Interviewer: The target is a bacterial polyketide cyclase/dehydrase: MASIHKEFVVDATPDAVWDVLSDYGAVHERLAPGFVTDTHLSSDTRTVTFSDGTIVHERLVDLDHEARRVAYTVVGGSLHPAHHHASMQALAEAGGRTRFVWHTDVLPDTLAAPIAEFVEQGSVVMRQALEGGMGTTTG

The starting binder is a nanobody: QWQLVESGGGLVQAGGSLRLSCTASGFILSRYTNGWYRQTAGNEREWVAFITKQGNTRYADSVKGRFTISRDNAKNTVYLQMNSLKPEDTAVYYCAAINVKAAGLSWGQGTPVTVSS

Structure prediction before any mutation:
Amino acid sequence: MASIHKEFVVDATPDAVWDVLSDYGAVHERLAPGFVTDTHLSSDTRTVTFSDGTIVHERLVDLDHEARRVAYTVVGGSLHPAHHHASMQALAEAGGRTRFVWHTDVLPDTLAAPIAEFVEQGSVVMRQALEGGMGTTTG
Amino acid sequence: QWQLVESGGGLVQAGGSLRLSCTASGFILSRYTNGWYRQTAGNEREWVAFITKQGNTRYADSVKGRFTISRDNAKNTVYLQMNSLKPEDTAVYYCAAINVKAAGLSWGQGTPVTVSS
Repeated sequence: MASIHKEFVVDATPDAVWDVLSDYGAVHERLAPGFVTDTHLSSDTRTVTFSDGTIVHERLVDLDHEARRVAYTVVGGSLHPAHHHASMQALAEAGGRTRFVWHTDVLPDTLAAPIAEFVEQGSVVMRQALEGGMGTTTG
Repeated sequence: QWQLVESGGGLVQAGGSLRLSCTASGFILSRYTNGWYRQTAGNEREWVAFITKQGNTRYADSVKGRFTISRDNAKNTVYLQMNSLKPEDTAVYYCAAINVKAAGLSWGQGTPVTVSS
């Protein structure tokens, strides 16, 4: 399957998570520090540098403040995809927490397994950053 | 020129073993995730295994416990050790270099494997 779905619960409010997600050029500082080492936003495209030196260009597709959903597509990097579309969304969860949903659609579907592994790795870092650097739900 | 060349395929009886090799020229294989895929006539290529830049390995459920992926950086080569082969493992096997973060890949030419019952 060429669709990868990942979700996890974050001990932070949806607005706090969305504040990070909607800050499109701040991935290396706010969303995935260490996993991403630099982000440069120019117009609608962020140039993302990963810790292993890989550089990827991600064009913003939509910032939906009502749905707390950001959508983006890879438009550059070594070896071009036939198709890529991804989104991250901050949904409400019980106890004032957030259900973080990350969807990635790719062609060819032979990319599914390695991309699922990348998404798993990124999710660990993102959860830690959102819980450690963001307003957590008081409890 | 970037090239990936698979070898080691052939005819083997069920229960037997084969080791596939994939050697890269024109680039450093370990700078990418390396994958093995297989394809039967009339079907799409099916993922078999991958090894990350860091050496972490993953396997499709259908081959887990029977196949092992490994990489020799000095030889710029990735291997697939296939044990306990079954007729349903019959396919053309392809290696790939994968830029996972950019969602891109490059293929080898393929090496046919036939497992007879």

Where do they meet?

Designer: These structures and binding outcomes all come from computation, not measurement. Numbering runs sequentially along each chain, without an antibody scheme. The nanobody's framework and CDR2 lie along the target's helical stretch from T110 to E117, while CDR3 reaches target F50, L79, H84 and F118.

Interviewer: Binder A103 rests against target H84. What does A103→F do?

Designer: Predicted affinity falls sharply, and no reliable pose emerges. The ring probably needs more room than there is.

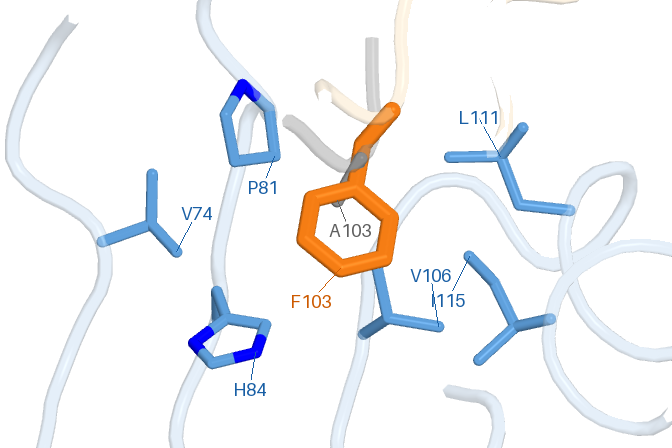
A103→F near target P81, H84 and V106, with the old side chain gray, the new one orange and target residues blue. Each close-up shows one of several predicted models, with close polar atoms joined by dashes; the text goes by what most predictions agree on, which may be fewer bonds.

Interviewer: Binder K101 lies against target F50, T54 and F118 and forms a salt bridge with D52. And K101→W?

Designer: It is predicted to destabilize the complex greatly. The pose is uncertain, but a rigid indole may not fit where a slender lysine does.

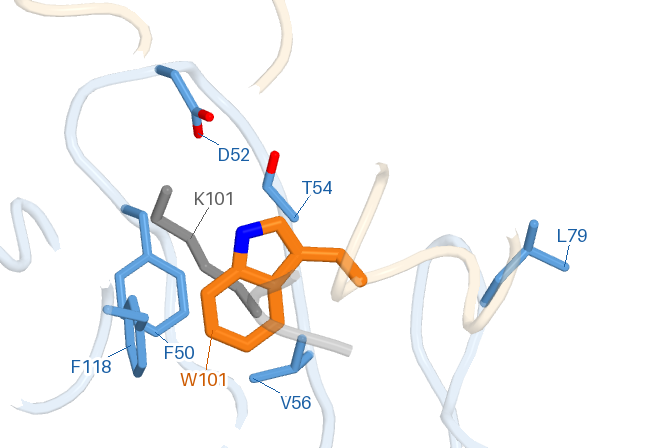
K101→W among target F50, D52, T54 and F118.

Interviewer: In CDR2, R58 pairs with target E117. What about R58→N?

Designer: Predicted affinity is far lower, with no dependable pose. Short, neutral asparagine presumably cannot replace the salt bridge.

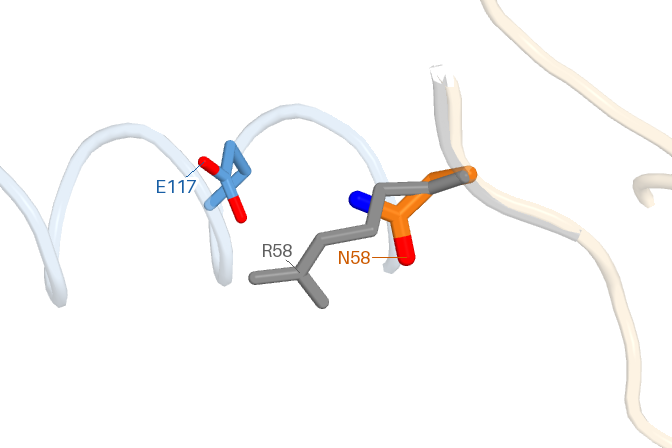
R58→N overlaid on the earlier pose, beside target E117.

Interviewer: And R58→V, facing the same glutamate?

Designer: Predicted affinity decreases steeply, and the placement is again unresolved. Both replacements remove the positive charge, suggesting that the pairing matters.

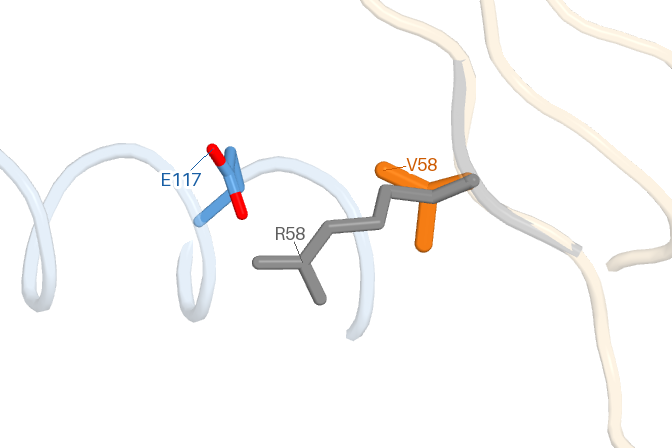
R58→V overlaid on the earlier pose, with target E117.

Interviewer: In CDR3, L105 sits against target P108 and L111. How does L105→P fare?

Designer: It is predicted to diminish binding severely. No trustworthy pose shows why, though proline could sacrifice leucine's reach and distort the loop.

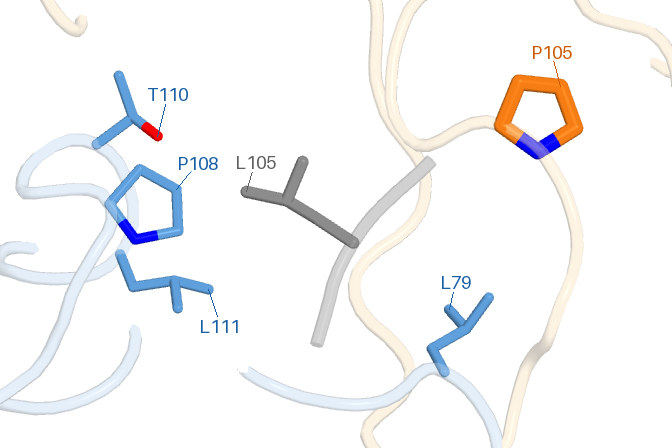
L105→P superimposed on the earlier pose, near target P108 and L111.

Interviewer: What does K101→P do to the binder lysine's packing and its bridge to target D52?

Designer: Predicted affinity is essentially unchanged, so the start remains the running best. Proline loses the bridge but keeps target F50, T54 and F118 and adds V56. Compact nonpolar packing may compensate for the charge.

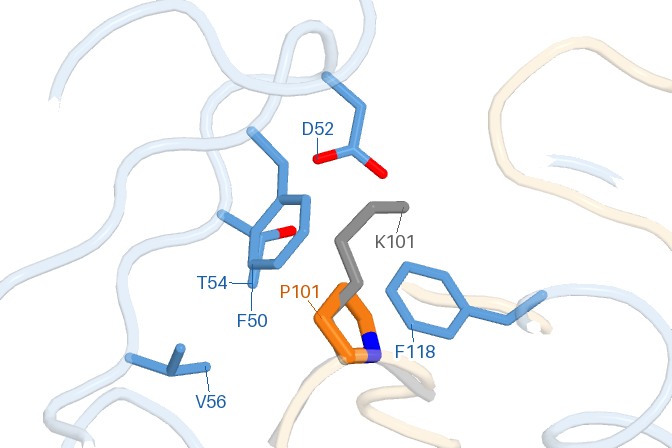
K101→P among target F50, T54, V56 and F118.

Interviewer: And L105→N, replacing the leucine beside target P108 and L111?

Designer: Predicted affinity falls a long way, without a convincing pose. Together with the proline mutant, this suggests that the patch needs a sizeable hydrophobic partner.

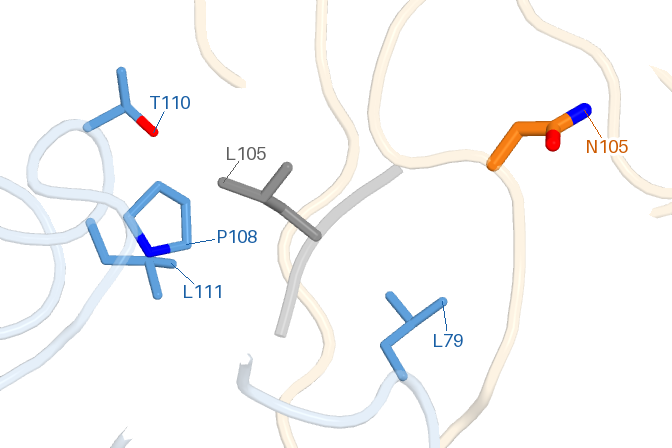
L105→N placed on the earlier pose, near target P108 and L111.

Interviewer: Binder V100 nestles against target P114, I115 and F118. What happens with V100→M?

Designer: This mutant is predicted to destabilize the complex badly. Its contacts are uncertain, but methionine may be too long for a recess that suits valine.

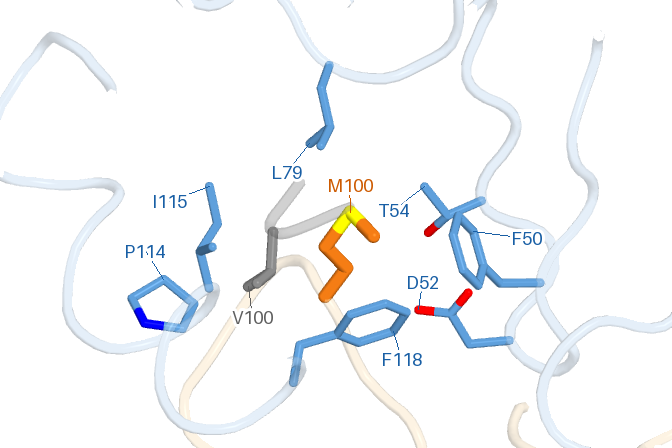
V100→M beside target P114, I115 and F118.

Interviewer: Binder N99 hydrogen-bonds to target S78, including its backbone, and touches L79. What about N99→Q?

Designer: Predicted affinity is much lower, and the pose is in doubt. The extra methylene could push the amide out of hydrogen-bonding position.

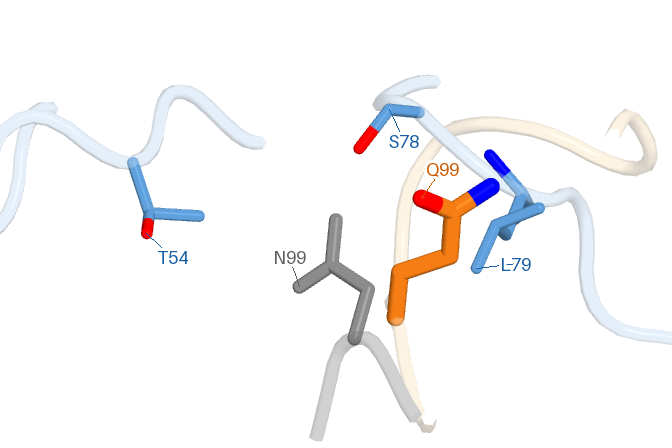
N99→Q overlaid on the earlier pose, near target S78 and L79.

Interviewer: In CDR3, G104 only grazes target L79, H80, P81 and L111. What does G104→T do?

Designer: Predicted affinity rises sharply, making this the running best. Threonine settles against target L79, H80 and P81, although binder Y32 and N99 lose their packing on L79. It probably fills empty space, and may also steady a loop that glycine leaves flexible.

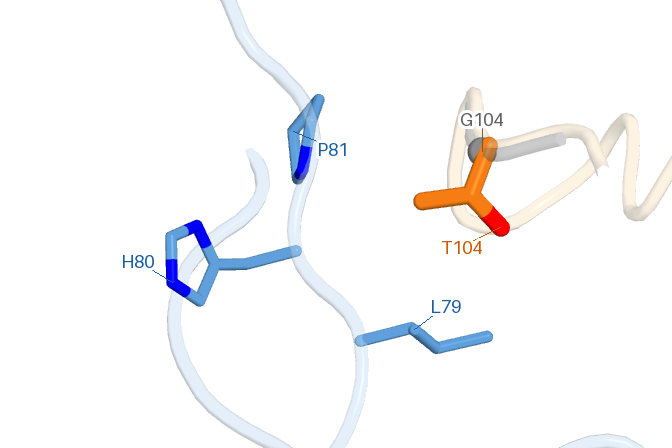
G104→T beside target L79, H80 and P81.

Interviewer: With that threonine against the target's L79 to P81 loop, what about T104→E?

Designer: Predicted affinity decreases, so threonine stays. Glutamate touches target G77 and L79 and hydrogen-bonds to the backbone of S78 and L79, while binder W2 and Y32 regain L79. Packing on target H80 and P81 disappears, however. That loss, or the cost of partly burying a charge, may outweigh the new bonds.

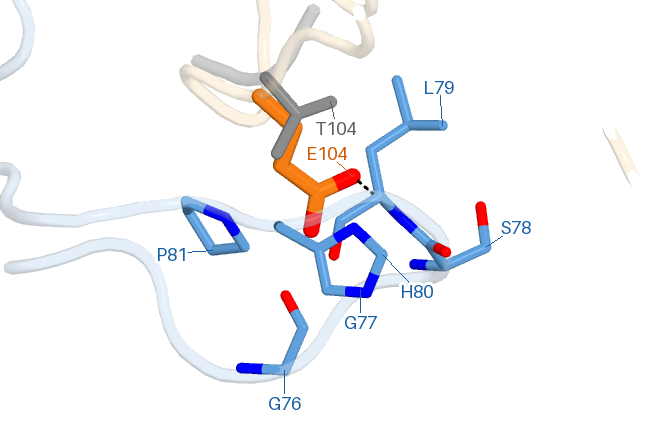
T104→E along the target stretch from G76 to P81.

Interviewer: In CDR2, Q54 just brushes target Q121. And Q54→I?

Designer: Predicted affinity holds about level, and the edit is not kept. Isoleucine finds no consistent partner, so this position seems peripheral.

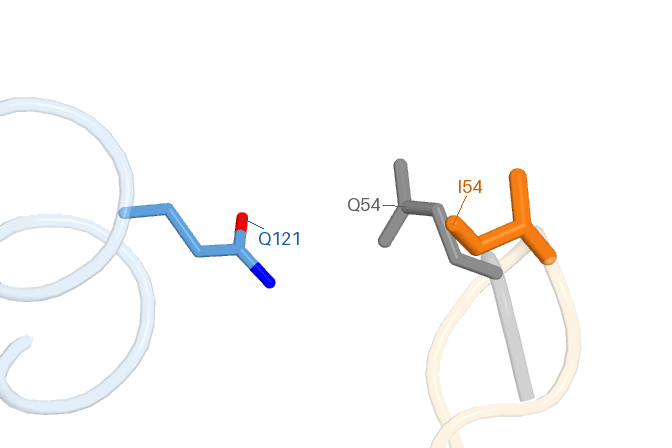
Q54→I with target Q121.

Interviewer: In the running best, A102 makes only glancing contact with target V56, V74 and P81. What does A102→M do?

Designer: It is predicted to boost binding and is carried forward with T104. Methionine lies against target V56 and V74, its flexible chain apparently reaching hydrophobic strand residues that alanine hardly covers.

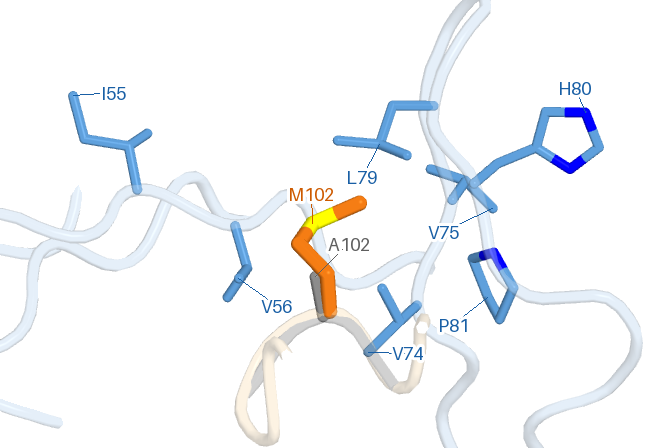
A102→M near target V56, V74 and P81.

Interviewer: In CDR2, K53 leans on target D52, forms a salt bridge with it and hydrogen-bonds to target T54. How does K53→I fare?

Designer: Predicted affinity increases, and this mutant becomes the running best. Isoleucine merely skims D52, both polar links vanish, and binder L105 loses a contact with target T110. The contacts do not explain the gain.

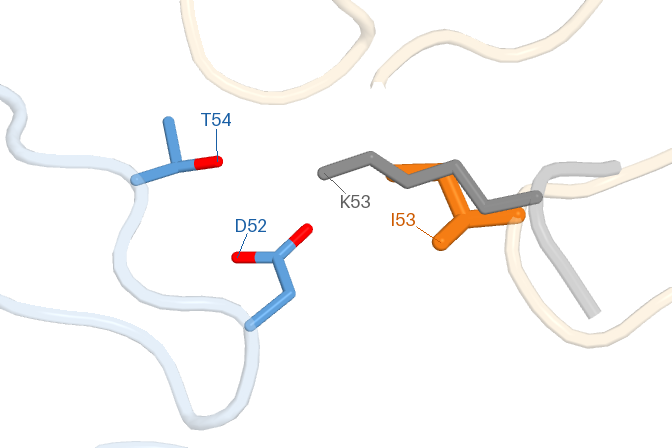
K53→I beside target D52 and T54.

Interviewer: Binder A103 now lightly touches target P81, H84, V106, L107, L111 and I115. What about A103→V?

Designer: Predicted affinity is far lower, so alanine stays. Valine presses on target V74, P81, H84 and V106, while binder M102 loses V74. As with phenylalanine, added bulk probably crowds the site, here at a neighbor's expense.

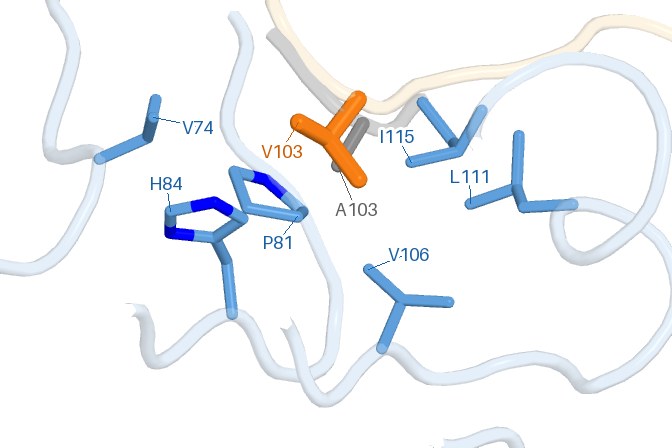
A103→V among target V74, P81, H84 and V106.

Interviewer: Which design is best overall?

Designer: K53→I + A102→M + G104→T, with far higher predicted affinity than the start and a confidently modelled interface. Its sequence is: QWQLVESGGGLVQAGGSLRLSCTASGFILSRYTNGWYRQTAGNEREWVAFITIQGNTRYADSVKGRFTISRDNAKNTVYLQMNSLKPEDTAVYYCAAINVKMATLSWGQGTPVTVSS

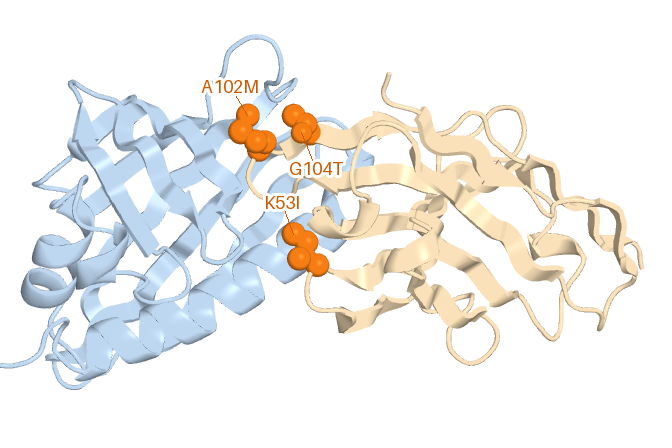
The final complex, with the target pale blue, the binder pale orange and side chains that differ from the start as orange spheres.

Interviewer: What does this target want from a binder?

Designer: The predictions favor a closely fitted, largely nonpolar CDR3: valine at 100 against target P114, I115 and F118, methionine at 102 over V56 and V74, threonine at 104 beside H80, and leucine at 105 on L111. Binder position 101 accepts lysine or proline, both covering target F50 and F118.

In CDR2, they favor R58 paired with target E117 and, for unclear reasons, isoleucine at 53. Binder Y37, W47, F50, I98 and W107 also meet the helix, though no mutant tests them.

They disfavor extra bulk at binder positions 100 and 103, a longer amide at 99, tryptophan at 101, glutamate at 104, and giving up R58's charge or L105's hydrophobic reach.